# Shaping a minibinder against CheW

The target is CheW from Cyanophyceae, a chemotaxis protein whose family links receptors to the kinase CheA. The binding site combines strands bearing hydrophobic side chains and threonines with a neighboring stretch of short helices and loops.

Target sequence: MSQTSISSQDSSIVHPNAKLVAFSVGQLTLAVRIEQVDKVVNLPTVYGSGLKPVGLAQVDEHNITVIDLQRRLFGITAESMPTPYLILLHTRSGEGIGIPVSDTPMLIEVPTNLIRSLPASYRRADTLEIASHIAIISEAEQTRTLFLLDVEQLSSSIQIH

Starting binder sequence: NDPNIIEFELNGIRYRFDKRTRSLAYYDEDGELRDLEIEEIYPWERDEENNVDPYLLRPRLPGRDRPVPLLIVIQELAEPGLQRVKVYLL

Co-folded model of the target and the binder:
């Protein structure tokens, strides 16, 4: 009998993959779980956004709250990138929200062991308040850092004055 | 060339991170190394399969009156002694 130094874990611990939809907002790569995505459309006319990074649009006869995340995270700058697409997301309440994004979102599968939660103390920073997790993956000989959007916190953070 | 010593620049200030001690310092205007307080170091695990070492810290940076999140991502590359470092000030 070979008492081999066979890794007794030849079948290795299997890490399930999470299916994420990744997209760019300014300099950040954000992601959401695919189950949170309704669809991606061309950015429609957005109304009522004035000085606040929140407006309204109509998509398929539904009113969608549009959250200009680039403006919320980075403010209005000369270096703001165009956002020709709108990613529509489900929320627990059933309200639809949309986020203008700079590129066509991509599907990325990430092993769940590479998805790391952010402690509450770190989520108080302005940039990270909207993220619940960070995924750090290796792709094409470099790392990519994905900030997993907390859709529910983002939705609830919209203030009504 | 100690692979546990990571130097990087943010907003014109040079920093030195020691992976072994998990300590952070900066070089002042005179080139002197000054230790920084870190309120919290969150213990994330190394990605052994891809040789990626992430560090999530809450240092008190010079010129800031409260700690700010800092993410340091270190990847050991196939070429011996070669590392790729990405730093995010959050």

Every structure and every effect on binding described here is computed, not measured. Each variant is made from the incumbent, the best design so far, and compared with it. The binder has 90 residues, so higher numbers always belong to CheW; lower numbers belong to the binder unless marked otherwise.

## The central strand and its flanks

What does P54D do to a strand proline that rests against CheW's Arg116 and Ile136? Predicted affinity decreases sharply, and the binder can no longer be placed reliably. A charged aspartate probably suits the hydrophobic surface of Ile136 much less than a proline ring does.

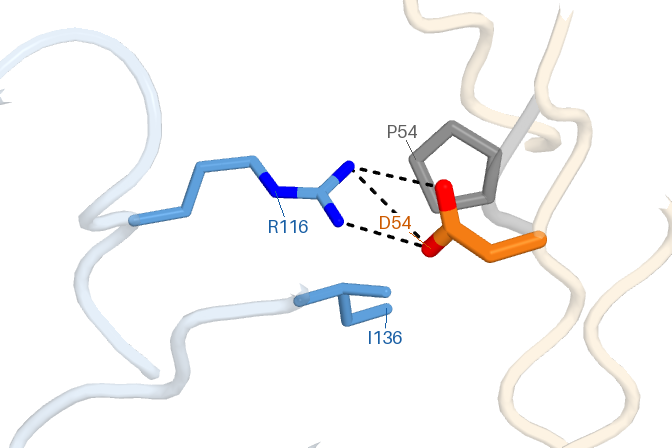
P54D beside Arg116 and Ile136, with the old side chain gray, the new one orange and target residues blue. Here and below, any dashes link polar atoms that lie close in one sampled model; a bond that most other predictions lack is treated as absent in the text.

How do E40D, R46D and R58K fare together? Glu40 and Arg58 each hydrogen-bond to Ser121 and lean on Tyr122, while Arg46 only grazes Arg116. The modelled interaction gets weaker, with no dependable binding arrangement. Keeping the charges at 40 and 58 may not preserve their reach, though the charge reversal at 46 could also matter.

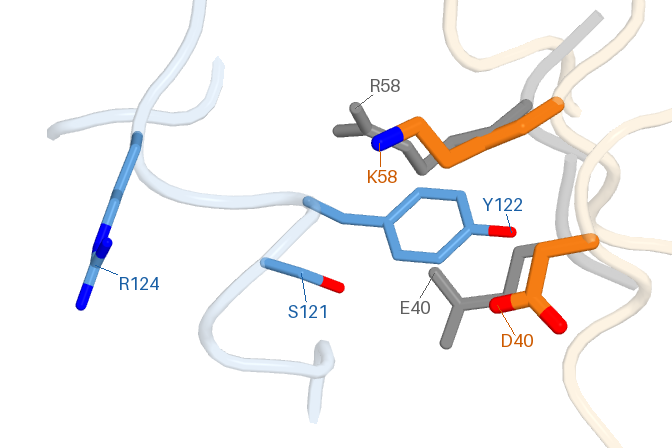
R58K and E40D near target Ser121, Tyr122 and Arg124.

What happens when R84H replaces an arginine that hydrogen-bonds to the backbone of Glu141? Predicted affinity increases, and this variant becomes the incumbent. Histidine keeps the bond, and elsewhere Pro69 gains contact with Leu128. A less flexible side chain may make the same bond while giving up less freedom.

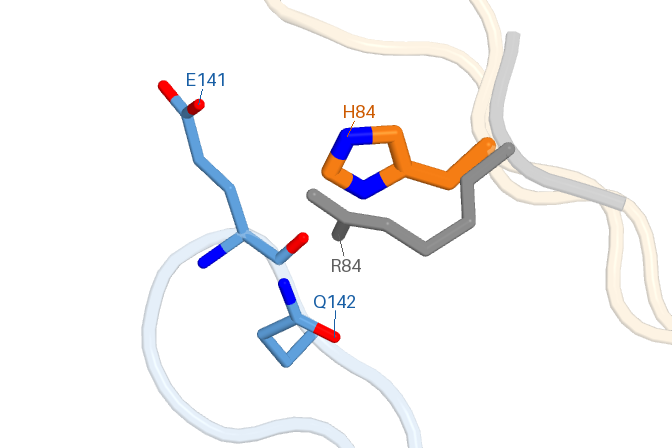
R84H with target Glu141 and Gln142.

What about E40P, D47L and L77V? Glu40 holds Ser121 and Tyr122, while the loop residues Asp47 and Leu77 touch Leu114 and Glu141, respectively. The trio is predicted to be very harmful and leaves the binder's position uncertain. Proline cannot reproduce glutamate's hydrogen bonding and often distorts strands, making it a plausible culprit.

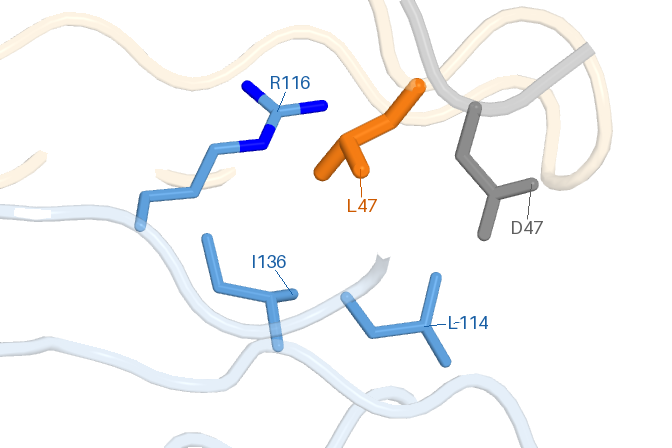
D47L among target Leu114, Arg116 and Ile136.

How does the interface respond to I41F, R58S and L77N? Ile41 brushes Tyr122, Arg58 engages Ser121 and Tyr122, and Leu77 lies against Glu141. Predicted affinity decreases. Phe41 finds no lasting contact, and Ser58 and Asn77 only skim the target. Glu40 loses Tyr122, although Tyr42 and Leu57 gain hydrogen bonds nearby. These may not repay the lost packing.

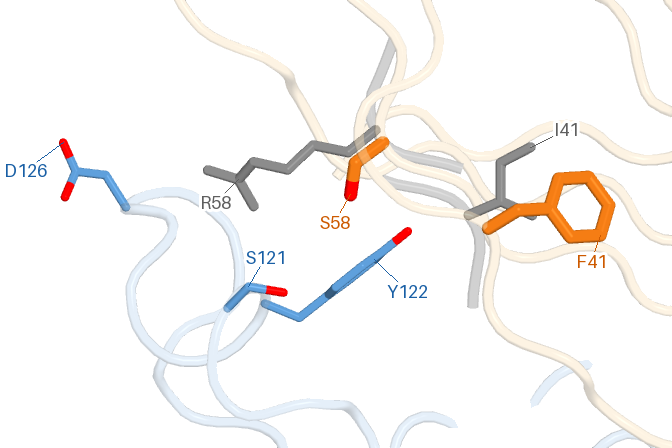
R58S and I41F near target Ser121, Tyr122 and Asp126.

## The Arg116-facing loop and nearby strands

What comes of Y42H, E45P and K86E? Tyr42 sits against Pro119 and Tyr122, Glu45's backbone bonds to Arg116, and Lys86 bonds to Thr143's backbone. The modelled interaction gets stronger, so all three carry forward. His42 and Pro45 preserve the old contacts, while Glu86 bonds to Thr143 and Thr145. Leu71 and Tyr88 gain hydrophobic contacts, though others lapse, including His84's bond. Proline may steady the loop, and glutamate suits threonine hydroxyls, but no single mutation can claim the gain.

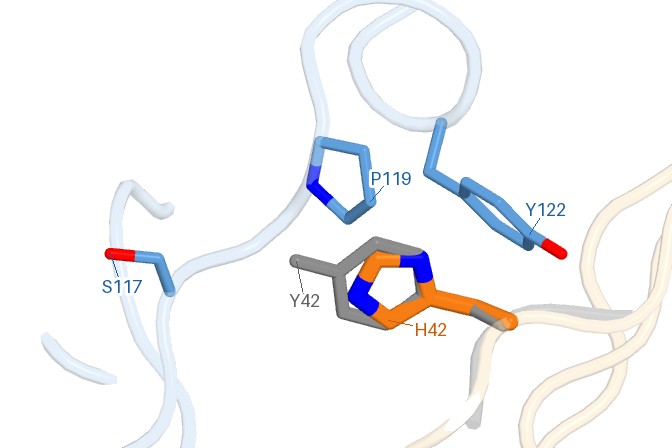
Y42H beside target Ser117, Pro119 and Tyr122.

Where do E40D, W44R and P45I lead? They alter Glu40's grip on Ser121 and Tyr122, a tryptophan nestled against Arg116, Leu118 and Ile134, and the proline bonded to Arg116. Predicted affinity falls steeply, and no trustworthy complex emerges. One possible cause is that Arg44 brings positive charge to a hydrophobic patch beside another arginine.

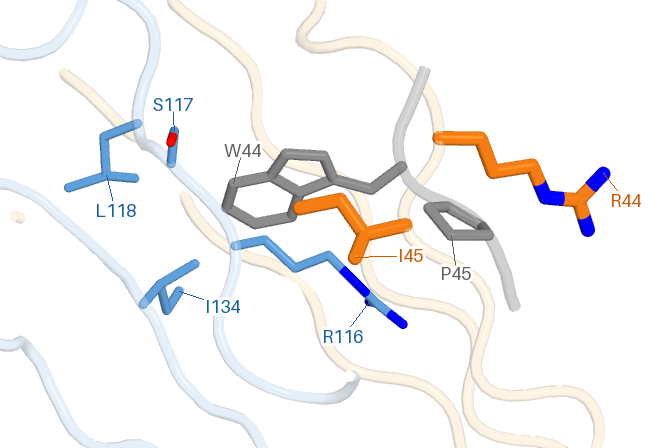
W44R and P45I with target Arg116, Leu118 and Ile134.

And E40Y, P45L and R66Q? The same glutamate and proline change, along with a loop arginine close to the like-charged Arg124. The modelled interaction gets much weaker, and the docking is again unresolved. Any relief from repulsion seems outweighed by losing Glu40, Pro45 or both.

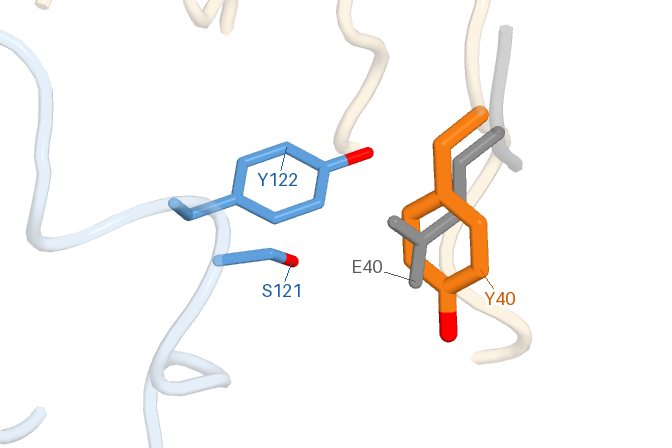
E40Y next to target Ser121 and Tyr122.

What is the effect of W44F, N51G and Y88L? Trp44 covers Arg116, Leu118 and Ile134, Asn51 has no consistent partner, and Tyr88 meets the target's Leu28, Thr145 and Phe147. The set is predicted to be helpful and joins the incumbent. Phe44 retains Arg116 and Ile134, Leu88 retains Phe147, and Gly51 stays unengaged. Pro45, Leu71 and Val73 add packing, while His42 loses Tyr122 and Glu86 loses its Thr145 bond. Smaller hydrophobic side chains may let their neighbors settle closer, though the three effects cannot be separated.

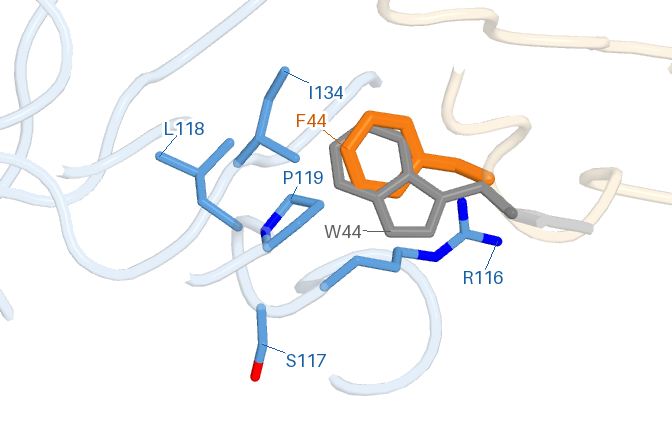
W44F near target Arg116, Leu118 and Ile134.

## The sheet facing Thr143 and Phe147

What does L88E do to that leucine's contact with Phe147? The modelled interaction weakens. Glu88 only brushes the target's Gln27, Leu28, Thr145 and Phe147, and Glu86 loses its bond to Thr143. This position apparently needs the nonpolar surface that leucine and tyrosine both offer.

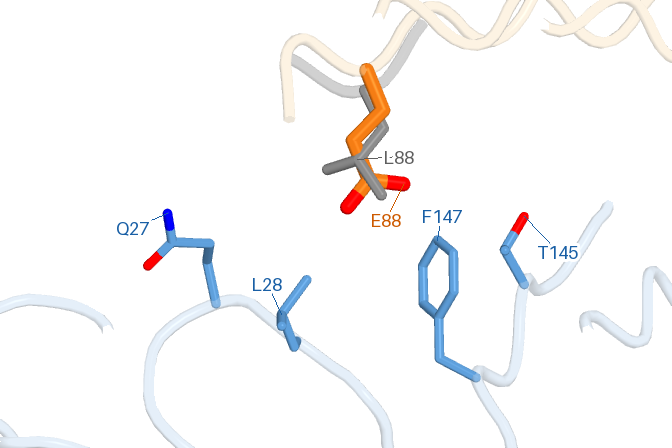
L88E with target Gln27, Leu28, Thr145 and Phe147.

Does E86N, which removes the charge from a residue bonded to Thr143, make a difference? Predicted affinity is essentially unchanged, and the incumbent keeps Glu86. Asparagine bonds to both the side chain and backbone of Thr143, suggesting that negative charge is dispensable here.

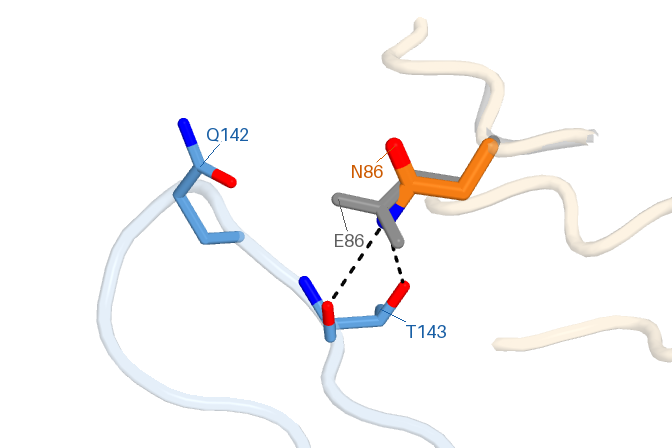
E86N beside target Gln142 and Thr143.

How does P69G affect a loop whose proline rests on Leu128? It is predicted to be harmful. Glycine makes no lasting contact, and Arg58 loses its bond to Ser121. The ring probably supplies both packing and loop stiffness.

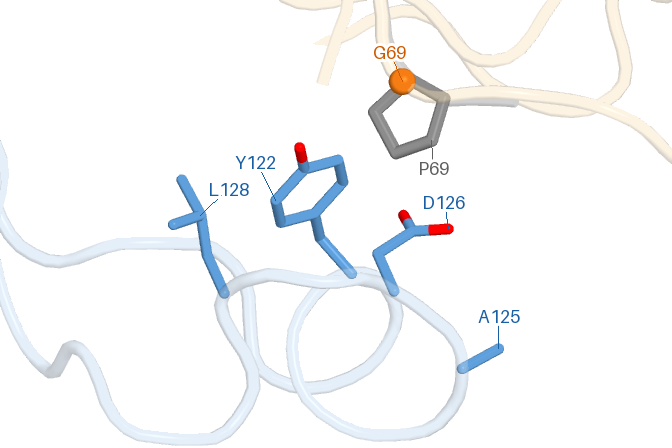
P69G near target Tyr122, Ala125, Asp126 and Leu128.

What if P69G comes with D47N and V73T? Besides Pro69 on Leu128, this involves Asp47 on Leu114 and Val73 on Ile136 and Thr143. Predicted affinity decreases greatly. Asn47 and Gly69 scarcely reach the target, Thr73 keeps only Thr143, and Pro45's bond to Arg116 disappears. A hydroxyl beside Ile136 may compound the cost of glycine, though Asn47 could contribute too.

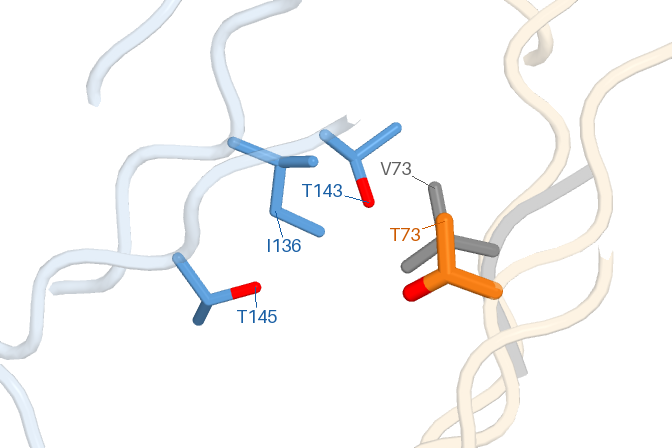
V73T among target Ile136, Thr143 and Thr145.

What follows from L71F, H84R and E86K? Leu71 lies against Ile134 and Thr145, His84 touches Gln142, and Glu86 bonds to Thr143. The modelled interaction becomes far weaker. Phe71 adds Ile136, and Arg84 and Lys86 both form hydrogen bonds, yet Val73 loses Ile136, Asp47 loses Leu114 and Pro45 loses its Arg116 bond. The larger ring may crowd its neighbors, and the two reversions may undo earlier gains.

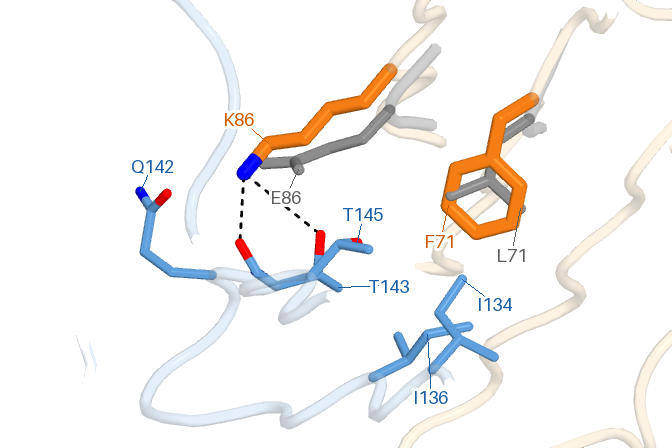
L71F and E86K with target Ile134, Ile136, Thr143 and Thr145.

## The edges of the interface

What does the charge reversal E40R do alone, where glutamate holds Ser121 and Tyr122? Predicted affinity decreases. Arginine keeps the Tyr122 contacts and touches Ser121, but neither it nor Arg58 now hydrogen-bonds to that serine. Glutamate likely offers an acceptor at a suitable distance, which fits the setbacks in every variant that replaces it.

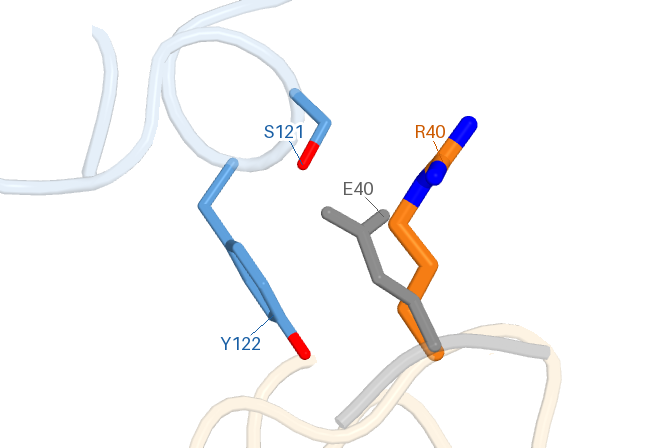
E40R beside target Ser121 and Tyr122.

Does L89H matter, at a strand position with no persistent target contact? The modelled interaction gets weaker. Histidine likewise finds no partner, and Arg58 even gains a backbone bond to Tyr122, so the contacts do not explain the result.

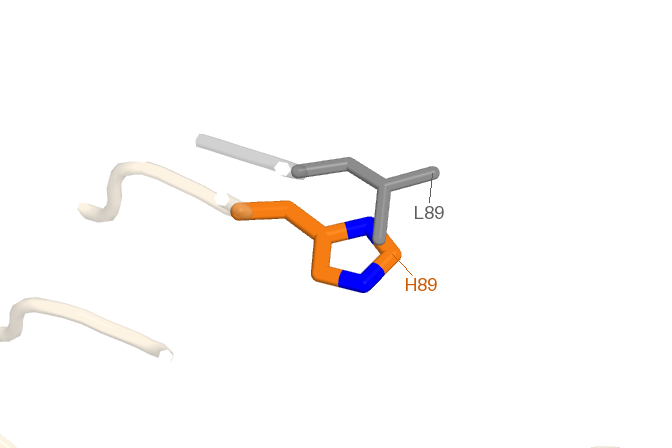
L89H, with no target residue close enough to show.

## What CheW wants from a binder

The best design carries Y42H, W44F, E45P, N51G, R84H, K86E and Y88L. Its interface is confidently modelled, and its predicted interaction is far stronger than that of the starting binder.

Final binder sequence: NDPNIIEFELNGIRYRFDKRTRSLAYYDEDGELRDLEIEEIHPFPRDEENGVDPYLLRPRLPGRDRPVPLLIVIQELAEPGLQHVEVLLL

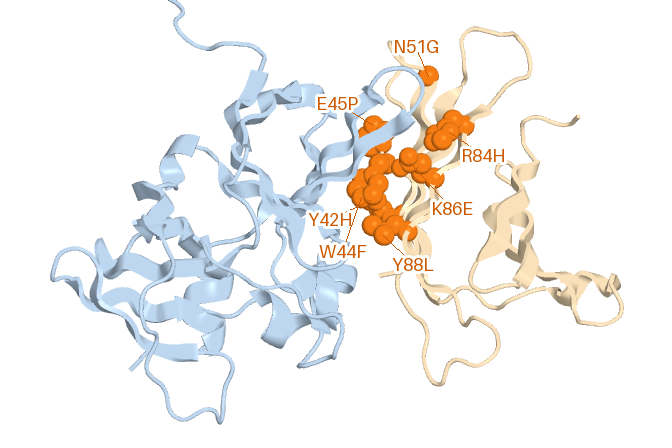
The final complex, with CheW pale blue, the binder pale orange and side chains that differ from the start as orange spheres.

The predictions favor a hydrophobic face built largely from modest side chains: Pro54 and Val73 on Ile136, Phe44 and Leu71 on Ile134, Pro69 on Leu128, and Leu88 on Phe147. Around it, they favor Glu40 and Arg58 holding Ser121 and Tyr122, proline at 45 against Arg116, histidine at 84, and glutamate or asparagine at 86 bonding to Thr143.

They disfavor negative charge at 54 or 88, arginine at 40, glycine at 69 and histidine at 89. Arginine at 44, extra bulk at 71 and polarity at 73 also look risky, although that evidence comes only from combined mutations.